# Editing a minibinder against the ATP synthase epsilon chain

The target is the ATP synthase epsilon chain from Chloroflexota, or possibly one domain of it.

Target sequence: MKLEIVSAEKNIYSDDVRGVVAPSIEGEIAILDNHAPLLTSLQPGEVRIIQDGSEDTYLYLSGGFIEVLGNHVTILADAAERVEEIDEAKVQEAIKQAEEKISTSQSDIDLANAVASMRRAQVRLKIVQKRRSSNRPPSVS

Starting binder: REAERRLEIARRMLERFIPQVKRERGDPDASIEEVYESMSPEEKEKFIRLSKLFEKAKERVENQ

The predicted pose of the binder on its target:
């Protein structure tokens, strides 16, 4: 099937793939060949791209939409980046900034926005650490 | 340009979202405003987010 992942600013991915695993708001979903038509929201999380003869490709999305129609899958992302390109120090800084906004919030709207930003940054950090930590499973096992 | 492709993707998703809501409501003749007012809070949020992405993509084409 054909997968395209874009944001408003750039084309992120375009290739033929075996499958894609995406973080739908109702839970993680896997799209393979012959999937029924779908248009739904994605929550912040990891997209896993599965290809024959290659290692899986991992992306972080801050949110977006996924459309499945025929043998075409299209993701329109709020923002996306390859996990290997994520700067962990910048993610930890973003968490710190979100914490400050939470502690200084003066309204329910400001607090809700700060909490959402914290959750996105924590998801981003978890994904980066998960993929880099996979090089460090208990090595004595 | 690639910006035009991104705009077309966003446009297609937005154009499919409205008819989906109309079918679920059973009112194919509803105006855009009527459809929006009938949406659930979740549907309204999705529509607003998708519309913002569409407008961002449109600005990229118009500014290039």
């Amino acid at each position: 099937m054909k997968l395209e992942i874009v944001s408003a600013e750039k084309n992120i991915y375009s290739d033929d793939v075996r499958g894609v695993v995406a973080p739908s708001i109702e839970g993680e979903i896997a799209i393979l060949d012959n999937h029924a038509p779908l248009l739904t929201s994605l929550q912040p999380g990891e997209v896993r791209i599965i290809q024959d003869g290659s290692e899986d490709t991992y992306l972080y999305l801050s949110g977006g939409f996924i459309e499945v129609l025929g043998n075409h899958v299209t993701i329109l992302a709020d923002a996306a980046e390859r996990v290997e390109e994520i700067d962990e120090a910048k993610v930890q800084e973003a968490i710190k900034q979100a914490e400050e906004k939470i502690s200084t919030s003066q309204s329910d709207i400001d607090l809700a926005n700060a909490v959402a930003s914290m959750r996105r940054a924590q998801v981003r950090l978890k994904i980066v650490q998960k993929r880099r930590s996979s090089n460090r499973p208990p090595s004595v096992s | 340009r690639e910006a035009e492709r991104r705009l077309e993707i966003a446009r297609r998703m937005l154009e499919r979202f409205i008819p989906q809501v109309k079918r679920e409501r059973g009112d194919p003749d509803a105006s855009i405003e009527e459809v929006y007012e009938s949406m659930s809070p979740e549907e309204k949020e999705k529509f607003i987010r998708l519309s913002k992405l569409f407008e961002k993509a449109k600005e990229r084409v118009e500014n290039q």

All structures and outcomes here are computed predictions, and none has been checked by experiment.

## Round 1: Q20I/K56L

Q20I/K56L is computed to be roughly neutral, so the starting design remains the parent, the best design so far. On binder helix 1, I20 rests against target L39, which the glutamine only grazed. On helix 3, L56 gives up most of the lysine's contact with target A8. The gain and loss may cancel, or both may be minor.

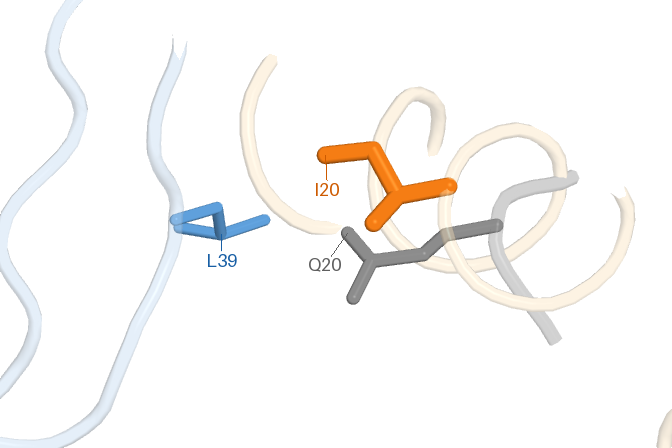
Q20I beside target L39, with the old side chain gray, the new one orange and the target blue. Only one of the repeated predictions is pictured each time, with dashes for its possible hydrogen bonds; a bond that most other predictions lack is treated as absent in the text.

## Round 2: I9A/K46R/L50Y

I9A/K46R/L50Y is predicted to bind far more weakly, with no reliable placement on the target. In the parent, I9 on helix 1 covers target V6 and T74. On helix 3, K46 meets target S41 and, together with L50, target F65. Alanine may leave a gap and tyrosine may crowd F65, but their effects cannot be separated.

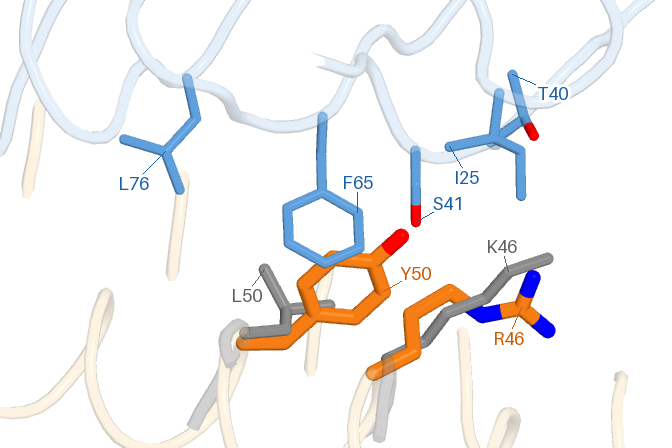
K46R/L50Y laid onto the parent's pose, near target S41, F65 and L76.

## Round 3: M13H/L53R

The pair M13H/L53R is computed to be strongly unfavorable, and the binding mode becomes uncertain. The parent's M13, on helix 1, nestles among target L39, E67, T74 and L76, while L53, on helix 3, covers target F65 and L76. Polar or charged groups are probably costly to bury against this largely nonpolar surface.

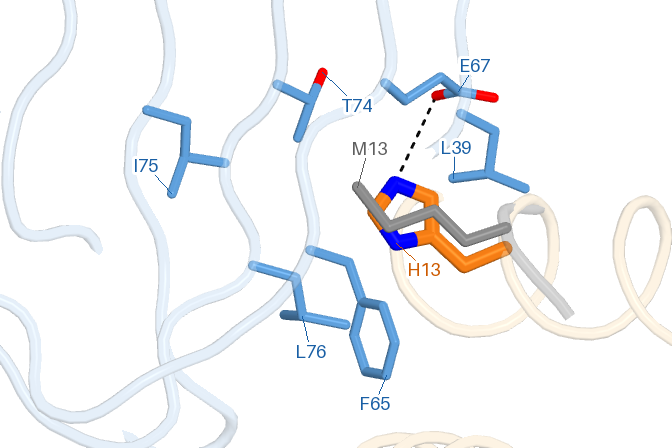
M13H among target L39, F65, E67, T74 and L76.

## Round 4: R5H/K56R/R60V

With R5H/K56R/R60V, the design is predicted to bind more tightly and becomes the parent. On helix 1, H5 replaces a salt bridge to target E4 with a hydrogen bond. On helix 3, V60 still touches target E9, but the salt bridge to it passes to R56, which also stays against target A8 and hydrogen-bonds to the backbone of target D78. Arginine's ability to engage several partners may help, though no edit is tested alone.

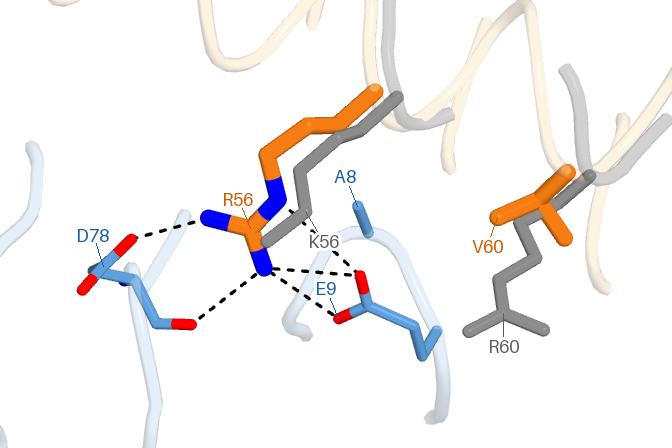
K56R/R60V with target A8, E9 and D78.

## Round 5: S40T/K46D

S40T/K46D leaves predicted binding about the same and is not kept. Binder position 40 lies in a loop without lasting target contact. D46 stays against target F65 and hydrogen-bonds to target S41, so a short acid seems as acceptable here as lysine. Elsewhere, H5 gains packing with target E4, while R6 and R16 lose theirs with target A8 and L69, respectively.

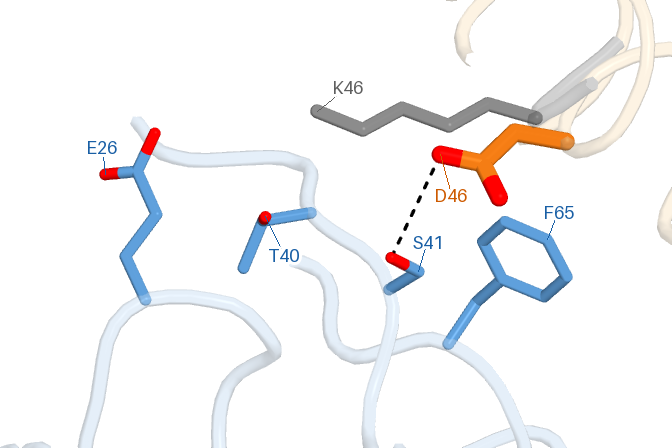
K46D near target E26, T40, S41 and F65.

## Round 6: E8R/S40T

The computed effect of E8R/S40T is negligible, and the parent stands. Neither binder position 8, on helix 1, nor loop position 40 engages the target steadily before or after, which may be why even a charge reversal is tolerated.

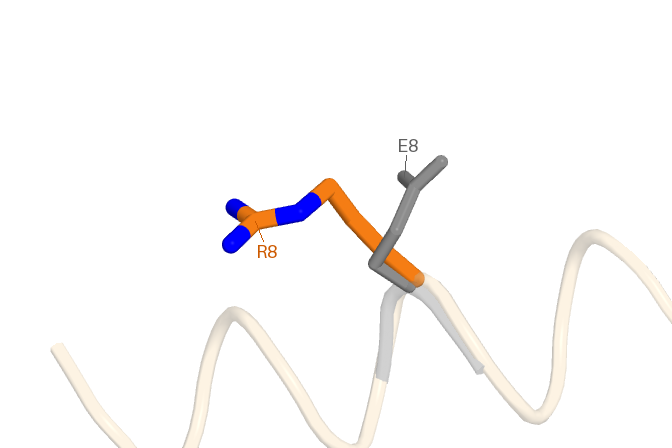
E8R, with no target residue near enough to draw.

## Round 7: E2I/K46W/A57Y

Much weaker binding is predicted for E2I/K46W/A57Y, which finds no dependable pose. In the parent, E2 on helix 1 grazes target N11, K46 meets target S41 and F65, and A57 on helix 3 sits against target A8. The two new aromatic side chains may be too bulky for that fit.

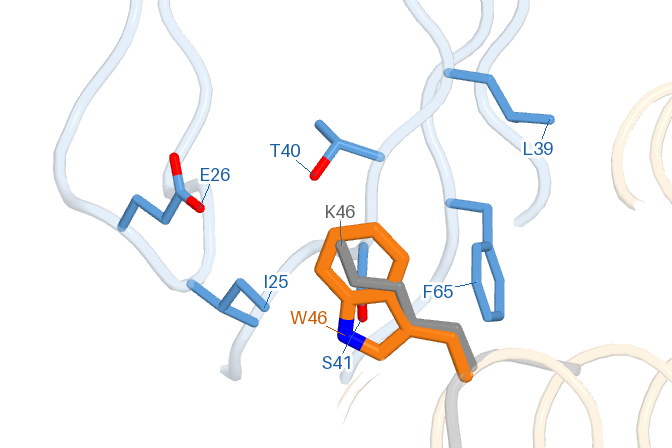
K46W near target I25, L39, S41 and F65.

## Round 8: R1S/I18T/L53H

R1S/I18T/L53H is computed to be favorable, and all three edits carry forward. H53 preserves the leucine's packing against target F65, L76 and D78 and adds a hydrogen bond to D78, although R56 loses its bond to that residue's backbone. Histidine plausibly suits this border between nonpolar and acidic surface. Binder positions 1, at the terminus, and 18, on helix 1, make no steady contact but could contribute indirectly.

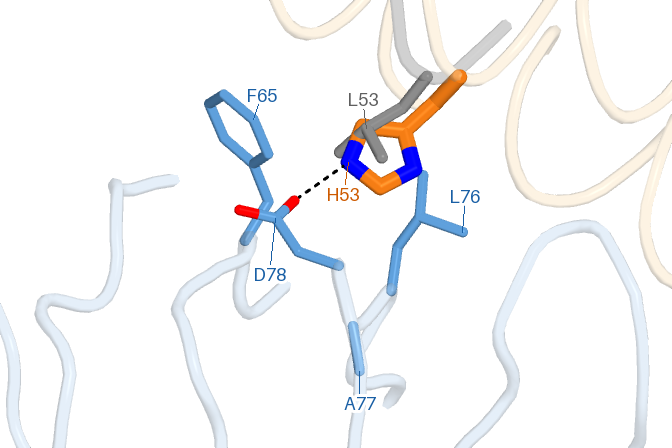
L53H with target F65, L76, A77 and D78.

## Round 9: K46W/A57F

The K46W/A57F variant is predicted to bind more weakly. W46 leaves target F65 for target I25 and S41. F57 reaches beyond target A8 to V6, S7 and L76, while binder V60 shifts from target E9 to A8. Touching more residues need not mean fitting better, and these rings may displace helix 3.

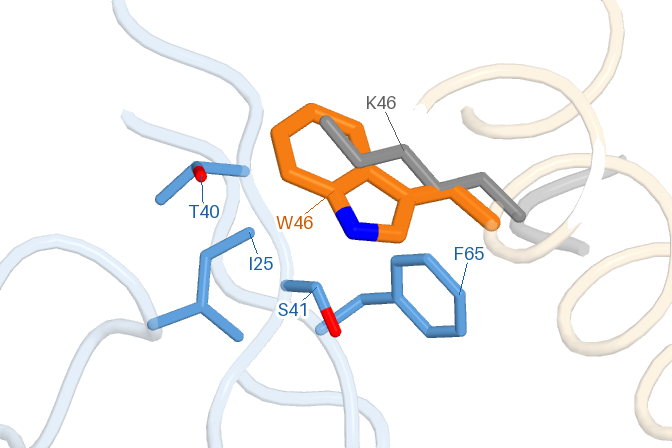
K46W with target I25, T40, S41 and F65.

## Round 10: P28M/E42A

Predicted binding is essentially unchanged by P28M/E42A, so neither edit is retained. Binder position 28 is in a loop and position 42 is on helix 3. Neither holds a target contact with either side chain, consistent with the neutral result.

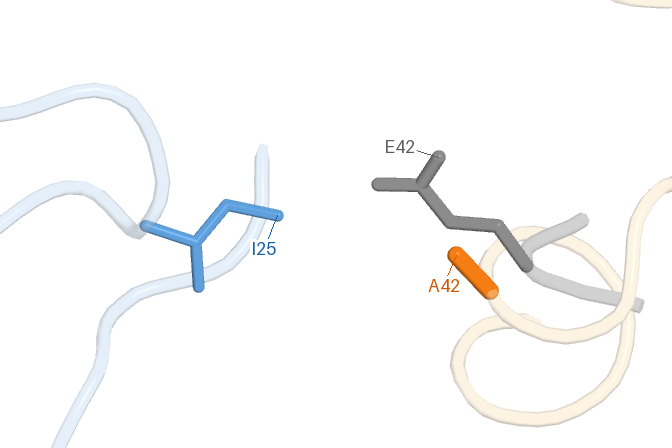
E42A near target I25.

## Round 11: K46D/E55Q

K46D/E55Q is computed to be about neutral, and the parent stays. D46 leans on target F65 as the lysine did, while binder position 55, on helix 3, remains out of steady contact. As in round 5, the sign of the charge at 46 appears to matter little.

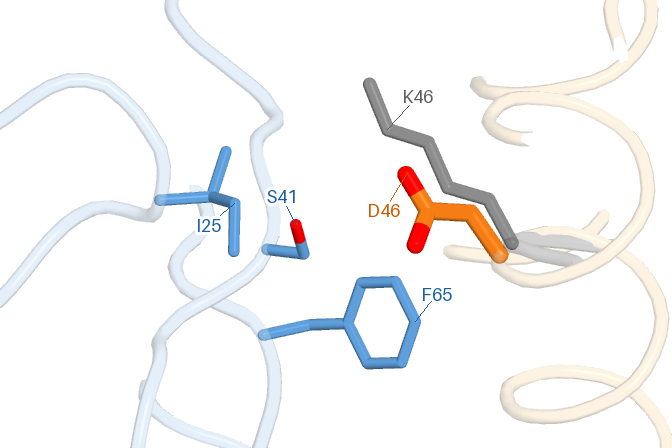
K46D beside target I25, S41 and F65.

## Round 12: R12H/M13Y/V60D

Together, R12H/M13Y/V60D are computed to be highly unfavorable, leaving no trustworthy pose. The parent's R12, on helix 1, forms a salt bridge with target E67 and a hydrogen bond with target T74, which the shorter histidine may not reach. Y13 may overfill the methionine's site, and D60 would put an acid beside target E9. Any of these could contribute.

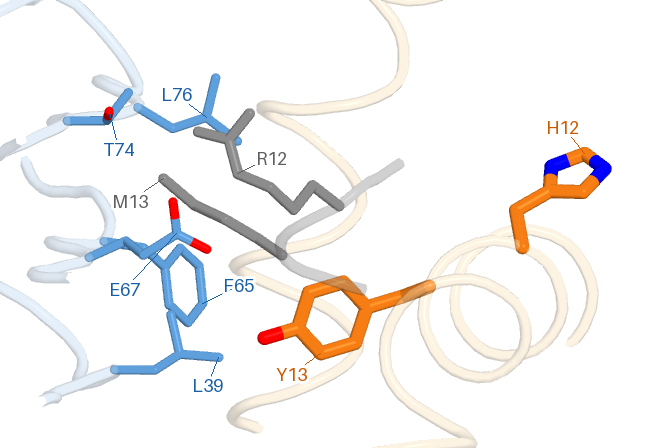
R12H/M13Y laid onto the parent's pose, near target L39, E67, T74 and L76.

## Round 13: M13F/H53Y/V60Y

M13F/H53Y/V60Y is predicted to bind much more weakly. F13 keeps the methionine's partners and adds target F65 and I66, and Y60 touches target A8 as well as E9. However, Y53 loses target F65 and D78, hydrogen bond included, and lies against L76 and A77. That loss, or crowding by three larger side chains, may outweigh the added contact.

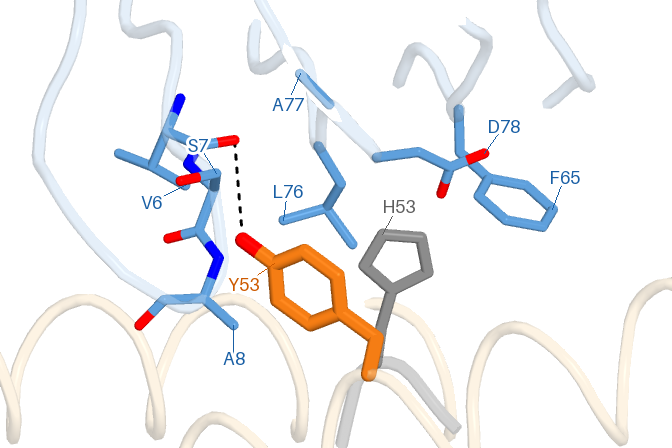
H53Y with target F65, L76, A77 and D78.

## Round 14: R12S/L50P

For R12S/L50P, the computed effect is very unfavorable, and the binder cannot be placed with confidence. S12 cannot reproduce the arginine's salt bridge to target E67. P50 replaces a leucine lying against target F65 and, lacking a backbone amide hydrogen, may also distort helix 3.

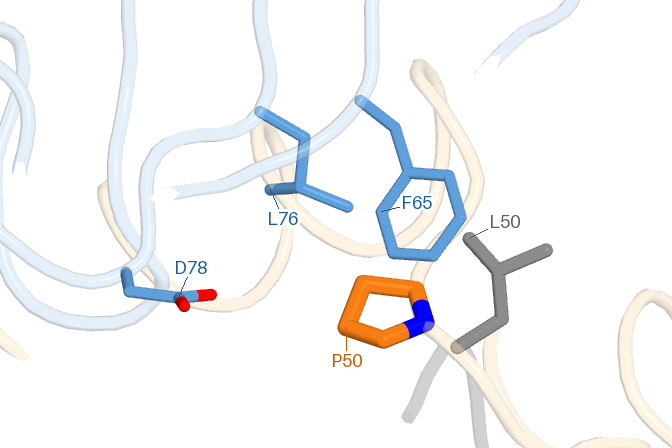
L50P laid onto the parent's pose, near target F65, L76 and D78.

## Round 15: I9T/A10L/R56Q

I9T/A10L/R56Q is predicted to bind far more weakly. On helix 1, T9 keeps target T74 but loses V6, and L10 presses on target L76, which alanine only brushed. Q56 scarcely reaches target A8. Unedited residues lose contacts too: M13 with target L39 and T74, and H53 with target F65. This suggests a wider loosening of the nonpolar center.

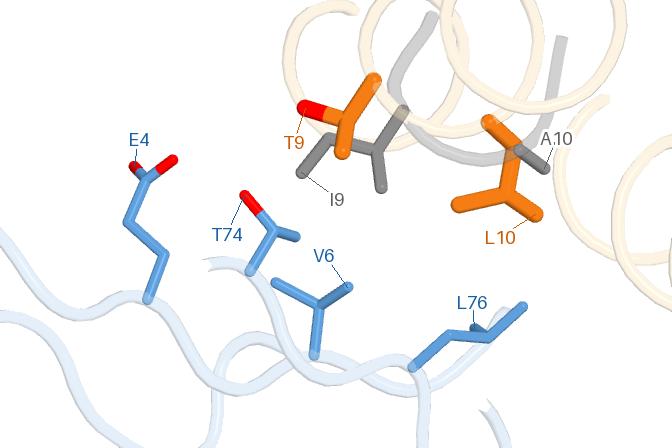
I9T/A10L with target E4, V6, T74 and L76.

## Round 16: R16N/R56P

The edits R16N/R56P are computed to be strongly unfavorable, and no convincing complex emerges. On helix 1, N16 lacks the length and charge with which arginine paired with target E67. P56 replaces the arginine resting on target A8 and may disrupt helix 3. Their shares of the loss are unknown.

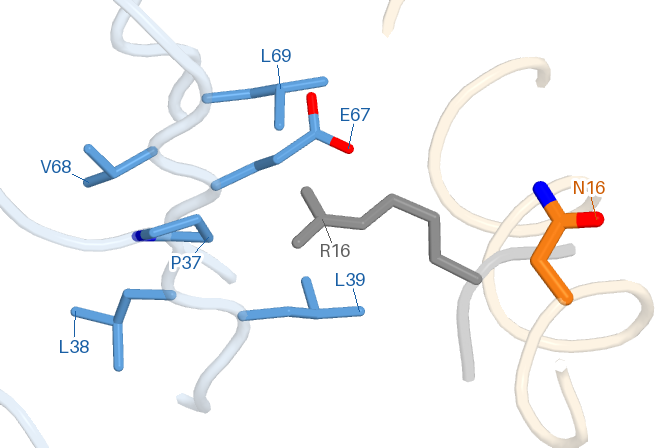
R16N laid onto the parent's pose, near target L39, E67 and L69.

## Round 17: P19D/K46D

P19D/K46D is predicted to bind far more tightly and becomes the parent. The contacts do not explain this: binder position 46 still touches target F65, and position 19 has no steady partner. K46D appeared in neutral variants in rounds 5 and 11, which points toward P19D or the combination. Removing a proline may steady helix 1, but P19D is never tested alone.

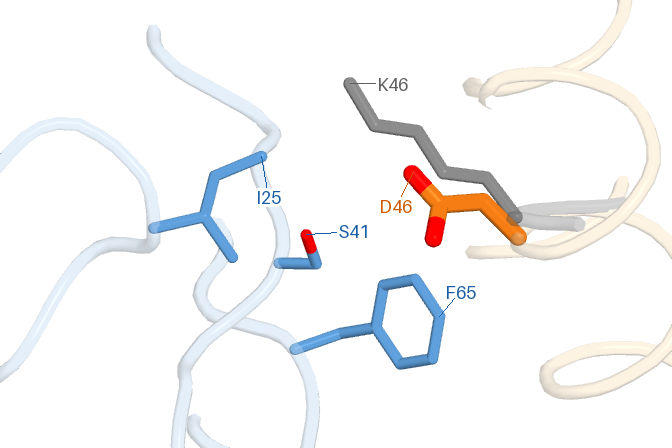
K46D with target I25, S41 and F65.

## Round 18: A10R/Q20H/D46G

A large drop in binding is predicted for A10R/Q20H/D46G. R10 reaches target L76 and hydrogen-bonds to the backbone of target S7, but H20 loses a faint contact with target L39 and G46 only skims target S41 and F65. Binder H53, R56 and A57 lose packing with target L76, E9 and A8, respectively. The arginine may wedge helix 3 away, and glycine may make that helix less stable.

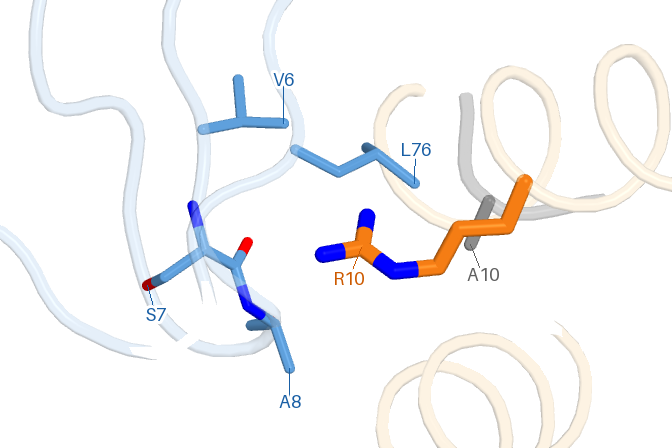
A10R near target V6, S7, A8 and L76.

## Round 19: R16T/R49Y/V60R

R16T/R49Y/V60R is predicted to bind about as tightly as the parent and is not adopted. T16 trades a salt bridge with target E67 for contact with target L39. On helix 3, Y49 lies along target G64, F65 and D78 without the arginine's salt bridge to D78, which R56 now supplies. R60 touches target E9 as valine did. The salt bridges from 16 and 49 thus seem replaceable, at least in this combination.

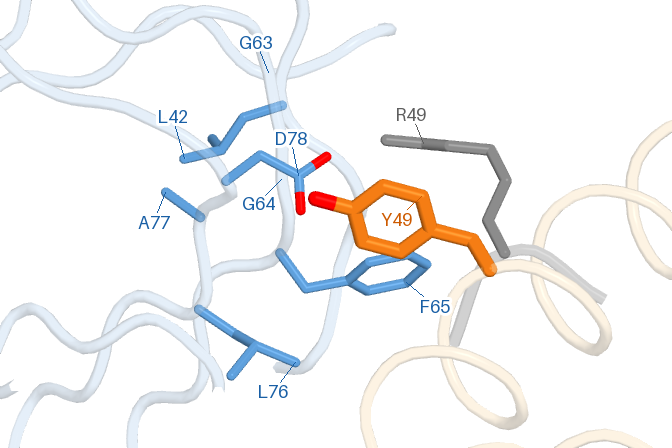
R49Y with target G64, F65 and D78.

## The final design

The best design is the parent from round 17, predicted to bind far more tightly than the start, with a confidently modelled interface. It carries R1S/R5H/I18T/P19D/K46D/L53H/K56R/R60V, gathered in rounds 4, 8 and 17.

Final binder: SEAEHRLEIARRMLERFTDQVKRERGDPDASIEEVYESMSPEEKEDFIRLSKHFERAKEVVENQ

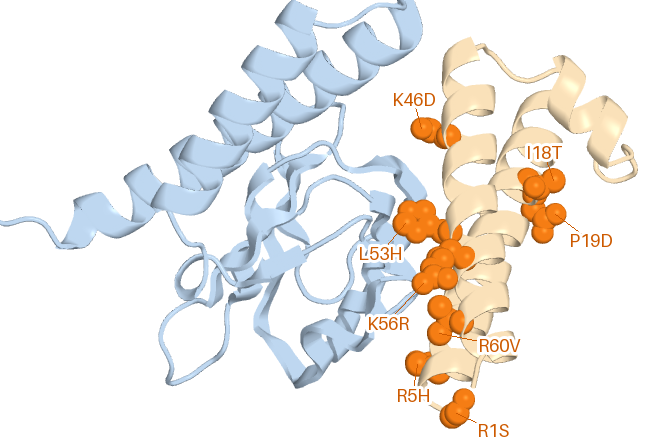
The final complex, with the target pale blue, the binder pale orange and side chains that differ from the start as orange spheres.

## What this target wants from a binder

The predictions favor two helices laid over the target's strand residues V6, L39, F65, T74 and L76. Medium-sized nonpolar side chains cover this patch: binder I9 and M13 on helix 1, and L50 on helix 3. At binder position 53, the favored design has a histidine that both packs and hydrogen-bonds to target D78.

Around this center, the predictions favor polar partners for the target's acids. Binder H5 meets target E4, R12 and R16 meet target E67, R49 meets target D78, and R56 meets target E9, though R16 and R49 appear negotiable. Binder R6, never edited, hydrogen-bonds to target N11 and the backbone of target A8 and E9. Position 46 accepts lysine or aspartate, position 60 accepts valine or arginine, and aspartate at 19 is favored alongside D46.

The changes to avoid are inferred from grouped edits. They include enlarging binder A10 or A57, shrinking I9 or R12, putting a ring at 13, placing tyrosine at 50 or 53, using tryptophan or glycine at 46, and introducing proline into helix 3. The predictions favor a close fit between intact helices and the target over extra contacts made by bulky side chains.